The target was an HTH MarR-type domain-containing protein, with this sequence: MTASSRPQPTAGADAPAEADPLRVWFRFIRLHRRVSAAVAAELRAVGLSIPQFDVLSTLSEREGLTQQDLAERLYVTKGNVSGLIDRLVEAGLVERRPIPGDRRSHALHLTEAGLALARTGIAAQRAYVTRTLGRLPPGDVAELERVVLAWRDAARADSG

The starting design was a 63-residue minibinder: GTIFTEEDFREFYEQLQEMLEIQEAAERGEDPDGEYADPSFRFILAQYQWLARNYPEELAKFA

Predicted complex (target, then binder):
Amino acid sequence: MTASSRPQPTAGADAPAEADPLRVWFRFIRLHRRVSAAVAAELRAVGLSIPQFDVLSTLSEREGLTQQDLAERLYVTKGNVSGLIDRLVEAGLVERRPIPGDRRSHALHLTEAGLALARTGIAAQRAYVTRTLGRLPPGDVAELERVVLAWRDAARADSG
Amino acid sequence: GTIFTEEDFREFYEQLQEMLEIQEAAERGEDPDGEYADPSFRFILAQYQWLARNYPEELAKFA
Repeated sequence: MTASSRPQPTAGADAPAEADPLRVWFRFIRLHRRVSAAVAAELRAVGLSIPQFDVLSTLSEREGLTQQDLAERLYVTKGNVSGLIDRLVEAGLVERRPIPGDRRSHALHLTEAGLALARTGIAAQRAYVTRTLGRLPPGDVAELERVVLAWRDAARADSG
Repeated sequence: GTIFTEEDFREFYEQLQEMLEIQEAAERGEDPDGEYADPSFRFILAQYQWLARNYPEELAKFA
């Protein structure tokens, strides 16, 4: 984020004729925050925190991950994941299984209760997306996807 | 002049206040939904704090 130059003045009281990328950036950030908070509320209604849901949903798609694998997939530190996994095991949602030939690591698996809760959380998230983004005209959704992919490509080119 | 509307600033102010409340609760050990623990939360909060540093008078209207 740069503050080295002033944004160009708008032409009057209303939004400018051309979209300013910095304005769009902050509107995107505001939208992301609103959506994240709403999804957190949906998950809370079914007994899940966001970190719990991230772990359970990841394992529902790919069981047998170690704590290190999971930390990497969730972009969190190993220490943060360890405490979360301990609590999920205590809650009967996750279990550790030995890995043949590896005494340092355990494969993480969902219990039956953990899988059921993961499915409930996934359904709640899907329902939210369907009743919000899914209510837009399909052409607008397709255009948003195209623009998001173009933005991703611009970001990749900048970092090399 | 600014590229943001008054409505933009009102919404930024409101969200910033909510996020600061979540941060304060988390510093007391109260983060039941795990929002503060999410790395994206602190990134977004930093963006809003940048905005507040650069548009202090505009946001002060909503204090």

The site centered on a target helix bearing hydrophobic W25, F26 and I29 among arginines R23, R27, R30 and R33. Two binder helices lay against it, and the loop between them reached toward the target's R44 and I50. Every structure and every change in binding described here came from a predictive model, with nothing measured at the bench.

The first design was M19R+Y48F. The binder's M19 had rested against target R33, and its Y48 against target I29 and R30. Predicted binding was weaker, and the model could not place the binder with confidence. An arginine facing R33 might have been repelled, but the loss of the tyrosine hydroxyl could also have mattered.

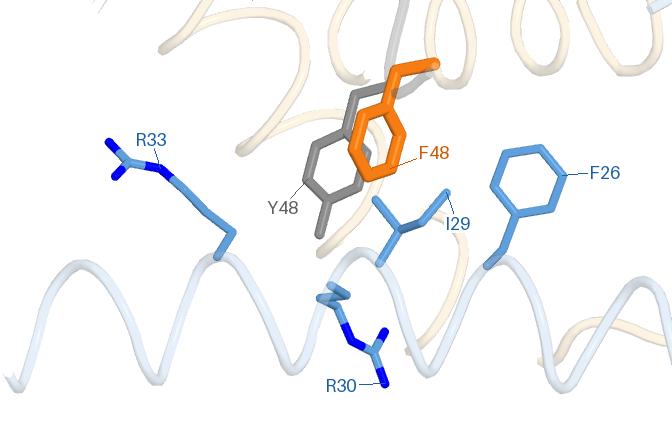
The Y48F swap near target F26, I29, R30 and R33, with the old side chain in gray, the new one in orange and target residues in blue. These views use one predicted model apiece and draw its polar contacts as dashes; the description keeps to bonds found in a majority of the models.

Next came Q15M alone. The binder's Q15, on its first helix, had touched target R30 and R33 and hydrogen-bonded to the R30 backbone. The design ranked about the same and was set aside. Methionine gave up the hydrogen bond but reached R34 as well, so nonpolar contact along the arginine stems may have compensated.

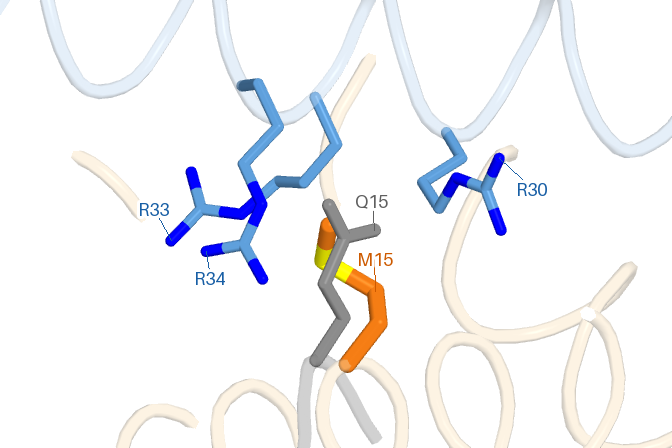
Q15M beside target R30, R33 and R34.

In E11D+I22Y+G34F, the binder's E11 had formed a salt bridge with target R30, while I22 had grazed target R33, and G34 target S49 and P51. This was a poorer predicted binder. Aspartate kept the bridge, and neither aromatic ring gained a firm contact. The pose shifted, with binder D33 leaving target R44 and I50 for S49, P51 and R87, though no single swap could be blamed.

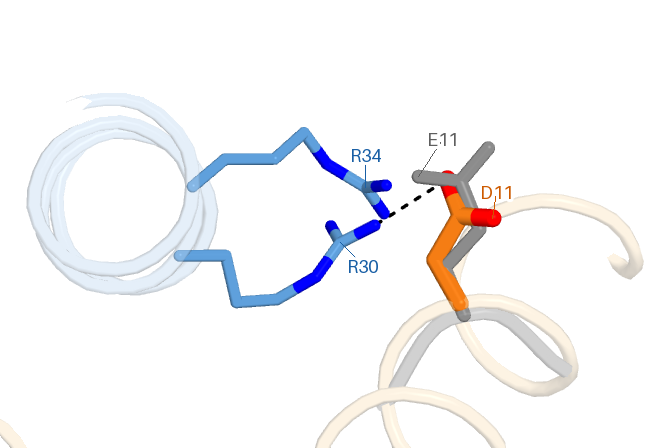
E11D with target R30 and R34.

F12M+L51M changed a residue on each binder helix. Both had leaned on target F26, and F12 on R30 too. The pair ranked better and became the best design so far. The methionines kept the same partners, so perhaps their flexible chains fitted more comfortably around the F26 ring. Their separate contributions remained unknown.

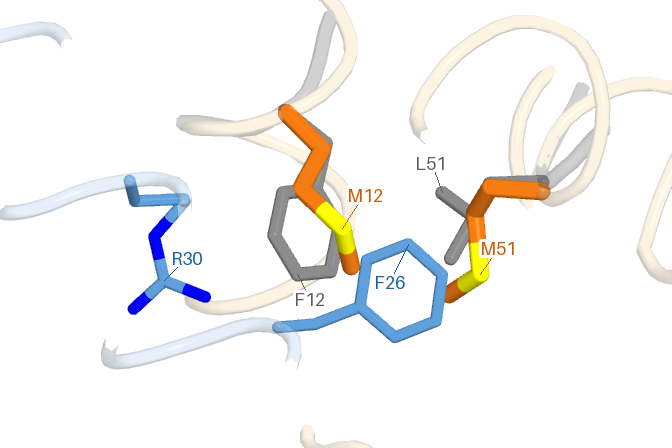
F12M+L51M around target F26 and R30.

On that background came Q15M+P32K+F43H. The binder's Q15 still engaged target R30 and R33, P32 brushed target R44 and S49, and F43 lay against target W25 and I29. The design was far less likely to bind, by the model. Neither lysine nor histidine held a contact, and M15 touched R33 and R34 but not R30. Since Q15M had been harmless before, suspicion fell on the lost hydrophobic cover at 43 or the new positive charge in the loop.

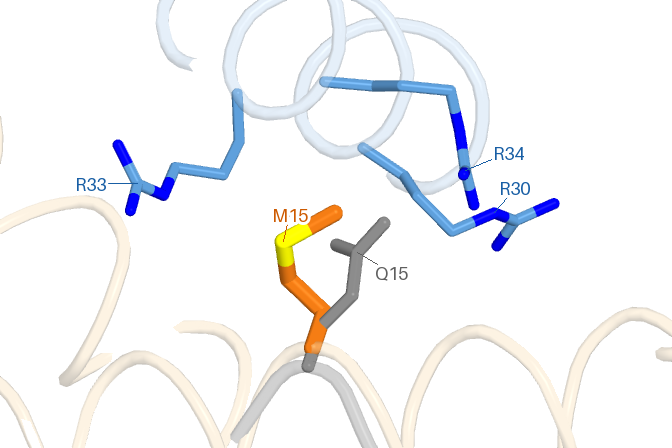
Q15M near target R30, R33 and R34.

The single swap Y48L replaced a second-helix tyrosine that by now touched target F26, I29 and R30. Predicted binding was stronger, and this became the best design so far. Leucine only skimmed I29 and R30, while elsewhere binder E18 gained a salt bridge to target R33 and binder T5 reached target D14. A smaller side chain may have let the surrounding surfaces settle together more easily.

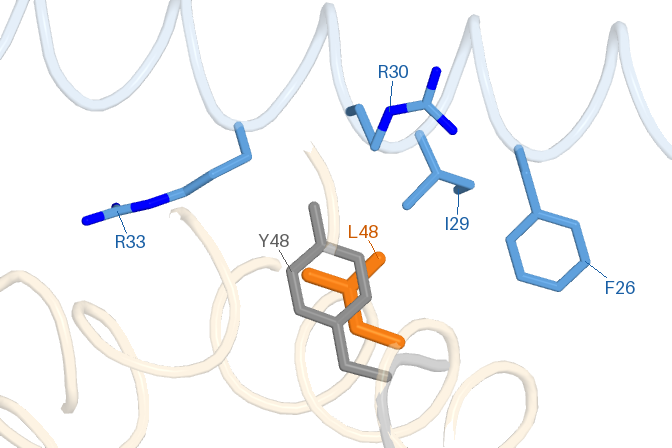
Y48L with target F26, I29, R30 and R33.

Q15M was then tried with L48 in place, again removing the glutamine that lay along target R30 and R33 and bonded to the R30 backbone. The ranking hardly moved, and the swap was not kept. Methionine retained both arginine contacts, suggesting that the hydrogen bond was dispensable.

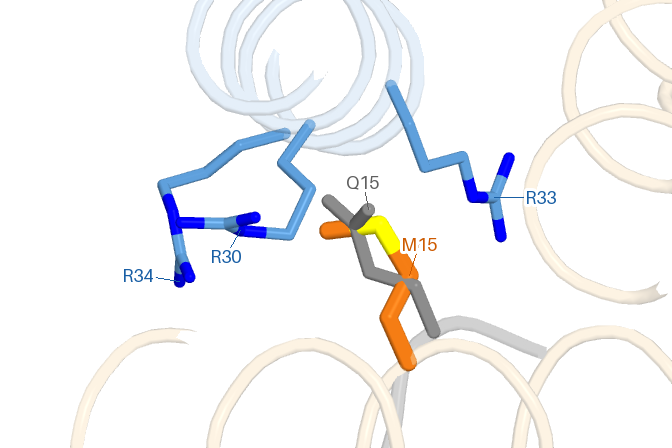
Q15M facing target R30, R33 and R34.

T2S+Q15M combined that replacement of the R30- and R33-facing glutamine with a swap at binder T2, which had no stable partner. Predicted binding was essentially unchanged. Serine made hydrogen bonds to target Q8 and touched P9, while binder I3 lost contact with target R23. The new contacts involved the target's probably flexible N-terminal tail, which may be why they brought no net gain.

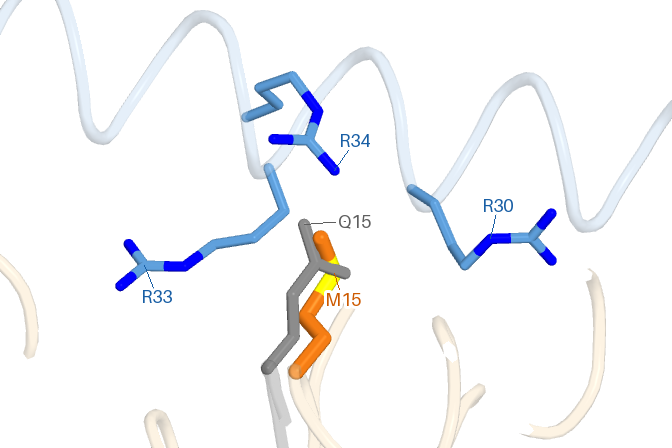
Q15M and the target's R30, R33 and R34.

Q15M+E24A paired the same swap beside target R30 and R33 with one at binder E24, a first-helix residue that made no lasting contact. It, too, ranked level with the best design so far and was left behind. Methionine kept both arginines and alanine stayed clear of the target. Binder E18 lost its bridge to target R33 without evident cost.

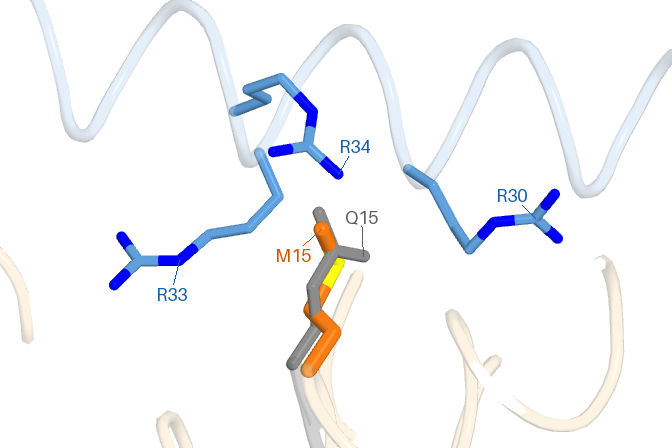
Q15M alongside target R30, R33 and R34.

Q15E put a negative charge where the binder's glutamine had met target R30 and R33. This was a much poorer predicted binder. Glutamate did form a salt bridge with R33, but the hydrogen bond to the R30 backbone disappeared, as did a backbone bond between binder D33 and target I50. Methionine had also lacked the R30 bond, so the charge was the likelier problem, perhaps because it was costly to bury.

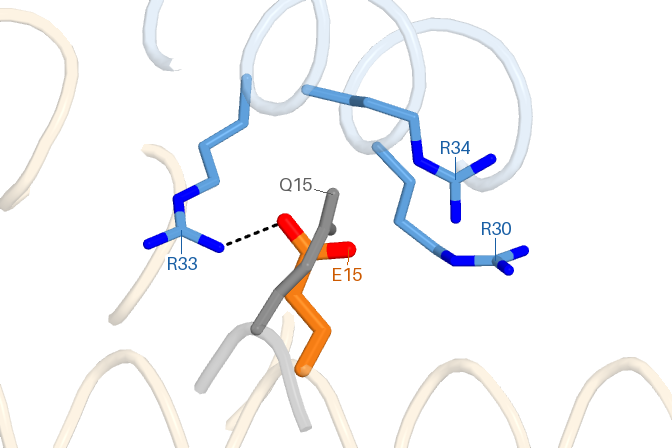
Q15E with target R30, R33 and R34.

F4I+E35Q altered both the binder's N-terminal loop, where F4 had nestled against target R23 and F26, and its central loop, where E35 had bridged to target R33 and touched A40. The design ranked far worse. Isoleucine lost the aromatic ring's contacts, and neighboring I3 let go of target L22 and R23. Glutamine kept A40 but offered R33 only a hydrogen bond. Either loss could have contributed.

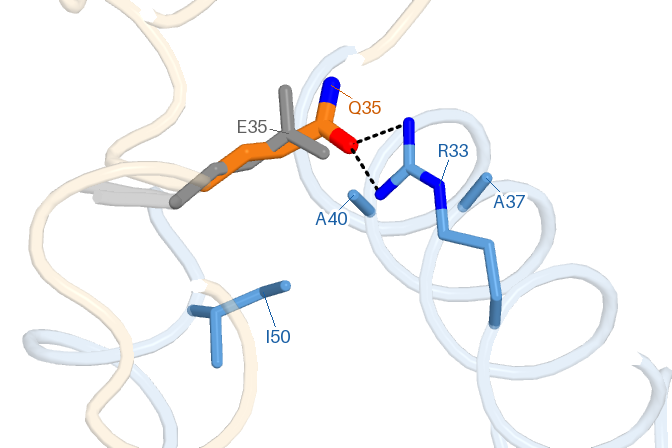
E35Q among target R33, A37, A40 and I50.

E35I+A37S replaced the same glutamate, the partner of target R33 and A40, along with binder A37, which had lightly touched target P51. Together the swaps were expected to hurt. Isoleucine made only glancing contact with target R33, A40 and R44, and serine held none. Losing an acid among those arginines was a plausible cause, though it was not tested alone.

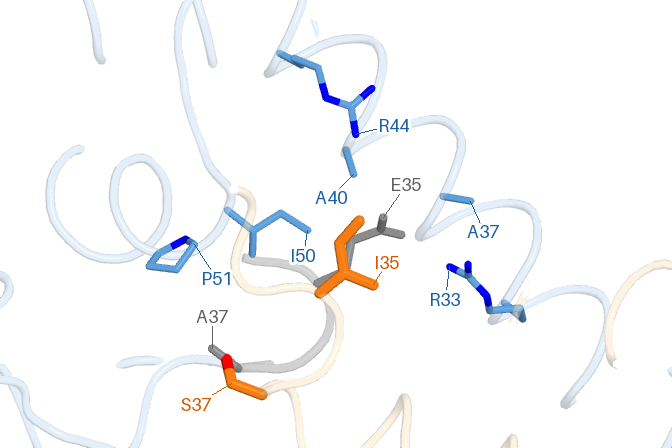
E35I+A37S with target R33, A37, A40, R44, I50 and P51.

In Q15M+I22N+E24A, the binder's Q15 had engaged target R30 and R33, I22 had just reached R33, and E24 had no regular partner. The design was more likely to bind, by the model, and all three swaps were carried forward. Methionine spanned R30, R33 and R34, asparagine still only grazed R33, and alanine stayed out of contact. In the binder's central loop, the P32 backbone now hydrogen-bonded to target R87, and D33 to target S49. Because Q15M+E24A had been neutral, I22N appeared to make the difference in this combination. Its own contacts did not explain why, but it may have influenced how the loop sat.

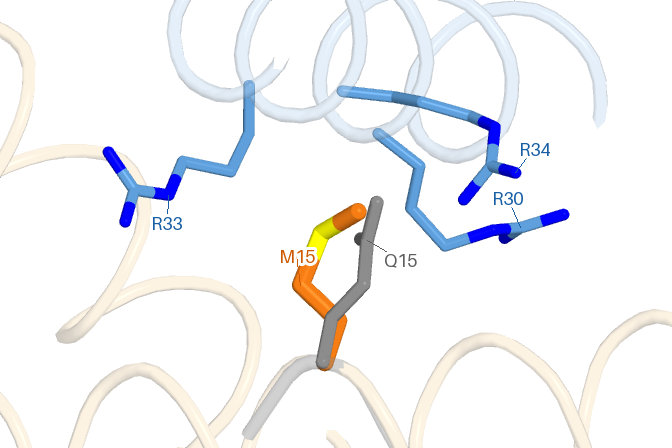
Q15M next to target R30, R33 and R34.

D33G removed a binder side chain that now hydrogen-bonded to target S49, bridged to R87 and lay against P51, Q52 and L84. Predicted binding weakened. Glycine kept none of those contacts, and the bond from binder P32 to R87 went too. The aspartate had probably anchored the loop, which glycine may also have made floppier.

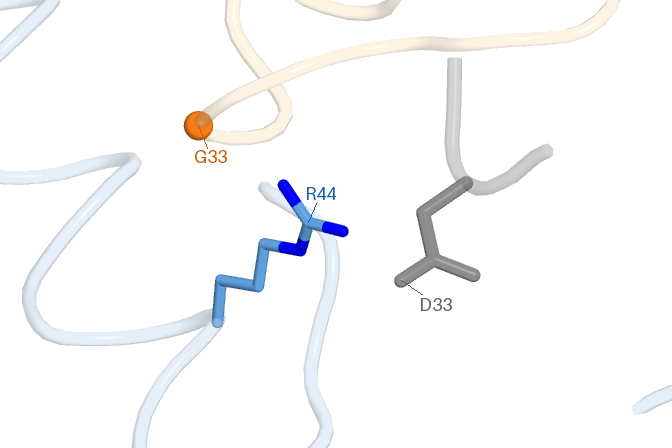
D33G with target R44, the old binder laid onto the new pose.

I3Q+Q47I exchanged hydrophobic and polar character at two binder positions. I3 had touched target D20, L22 and R23, with a backbone hydrogen bond to R23, while Q47 had hydrogen-bonded to target W25 and touched I29. The design ranked much worse. Q3 retained only D20, and I47 lay against W25 and F26 without the hydrogen bond. A hydrophobic contact and a polar one were thus lost together, and either may have mattered.

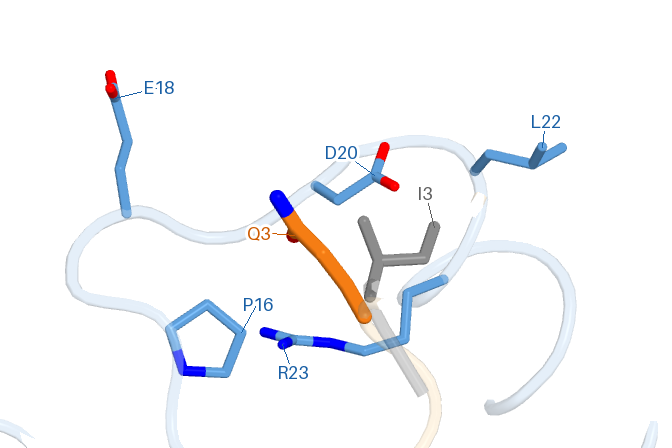
I3Q near target P16, E18, D20, L22 and R23.

E11D, this time alone, shortened the binder acid that rested on target R30 and formed a salt bridge with it. The model saw little difference, and glutamate was retained. Aspartate still touched R30 but lost the bridge, which may have been expendable because binder D8 also paired with that arginine.

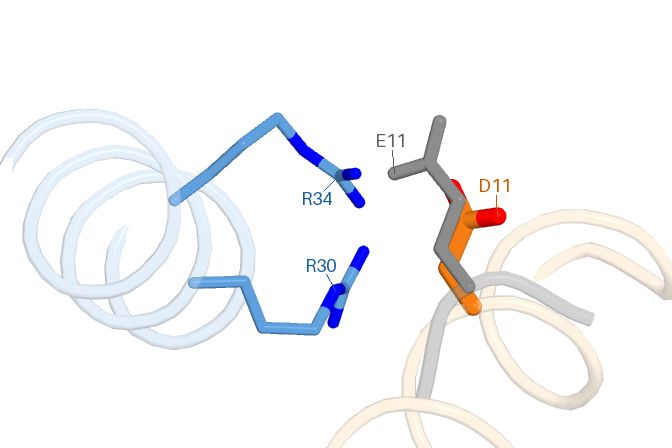
E11D beside target R30 and R34.

D8I+D33Y+E35K replaced three binder acids. D8 had bridged to target R27 and R30, and D33 to R87 from its place beside S49. E35 by now bridged to target R44 and touched I50 and P51. Predicted binding was far weaker, and no reliable bound arrangement emerged. Stripping negative charge and adding a lysine probably suited this arginine-rich surface poorly, though the swaps could not be weighed separately.

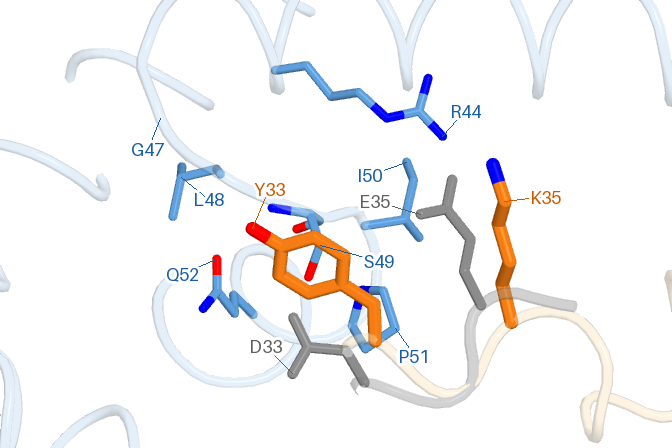
D33Y+E35K laid onto the earlier design's pose, with target R44, G47, L48, S49, I50, P51 and Q52.

In M15E+E35H+I44E, the binder's M15 had covered target R30, R33 and R34, E35 had met target R44, I50 and P51, and I44 had sat against target H32 and R33. The combination was expected to hurt badly. E15 bridged to R33 and R34, and E44 hydrogen-bonded to H32, but H35 kept only I50, and binder F41 lost target R33. As with Q15E, new salt bridges may not have repaid the cost of placing acids in closely packed positions.

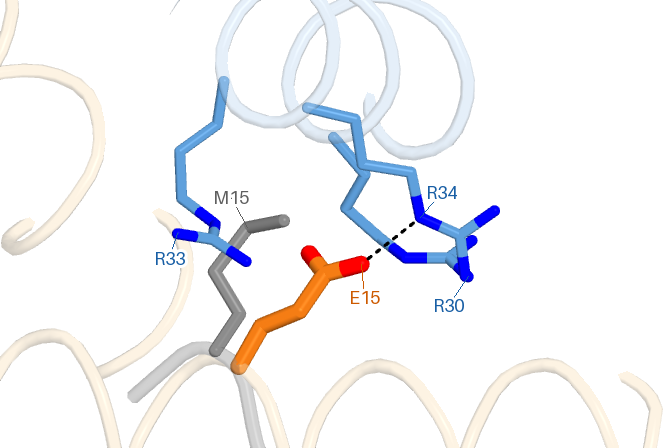
M15E with target R30, R33 and R34.

I44Y+Q47T changed the binder's second helix, where I44 had contacted target H32 and R33, and Q47 had touched target I29 and hydrogen-bonded to W25. This was a far poorer predicted binder. Tyrosine added contact with I29 and a hydrogen bond to H32, while threonine touched W25 and F26 without bonding to W25. Binder E11 also lost its close fit against target R30, and M12 against F26. The bulky ring may have displaced the binder, or the missing W25 bond may have been to blame.

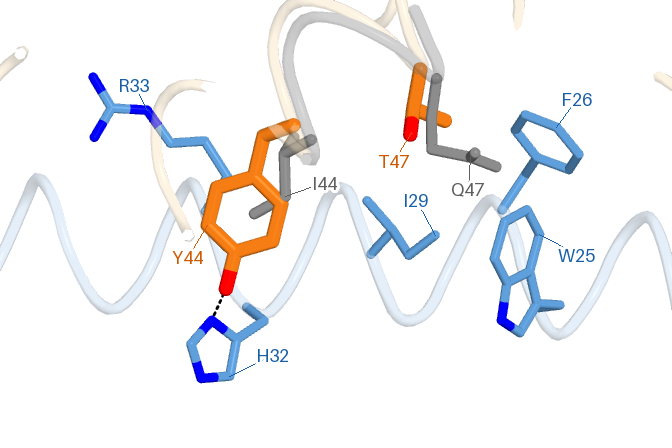
I44Y+Q47T with target W25, F26, I29, H32 and R33.

The best design overall carried F12M+Q15M+I22N+E24A+Y48L+L51M. It ranked far better than the start, with a confidently predicted interface, and had this sequence: GTIFTEEDFREMYEMLQEMLENQAAAERGEDPDGEYADPSFRFILAQLQWMARNYPEELAKFA

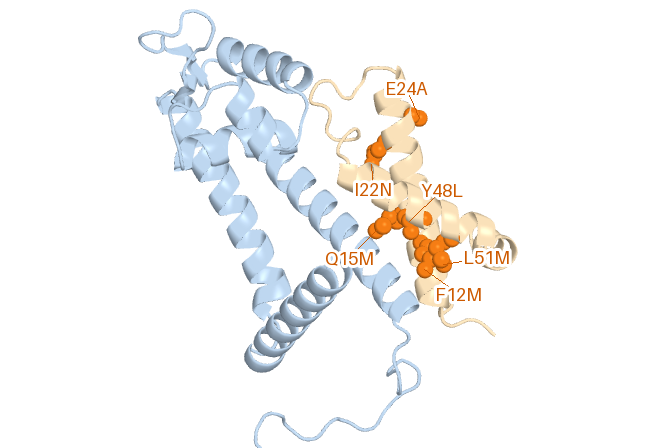
The whole final complex, with the target in pale blue, the binder in pale orange and side chains that differ from the start as orange spheres.

Taken together, the predictions favored hydrophobic cover for the target's W25 and F26 region. That came from binder I3 and F4 at one end, along with F43, W50 and the jointly introduced M12 and M51. Leucine was preferred to tyrosine at binder position 48. Designs that replaced I3, F4, F43, I44 or the W25-bonding Q47 all ranked far worse, though always with other swaps present, so the case for keeping each was suggestive only.

The predictions also favored acids at particular binder positions: D33 beside target S49 and R87 and, with less direct evidence, D8 facing R27 and R30 and E35 facing R44. Position 11 accepted either acid. Position 15 did best with an uncharged chain, methionine or glutamine, along the arginine stems, and asparagine at 22 was favored in the company of M15 and A24. The model argued against glutamate at 15, glycine at 33 and, more tentatively, new positive charges near the target's arginines or an acid or bulky ring at 44. An extra salt bridge or hydrogen bond was not enough on its own to make a better predicted binder.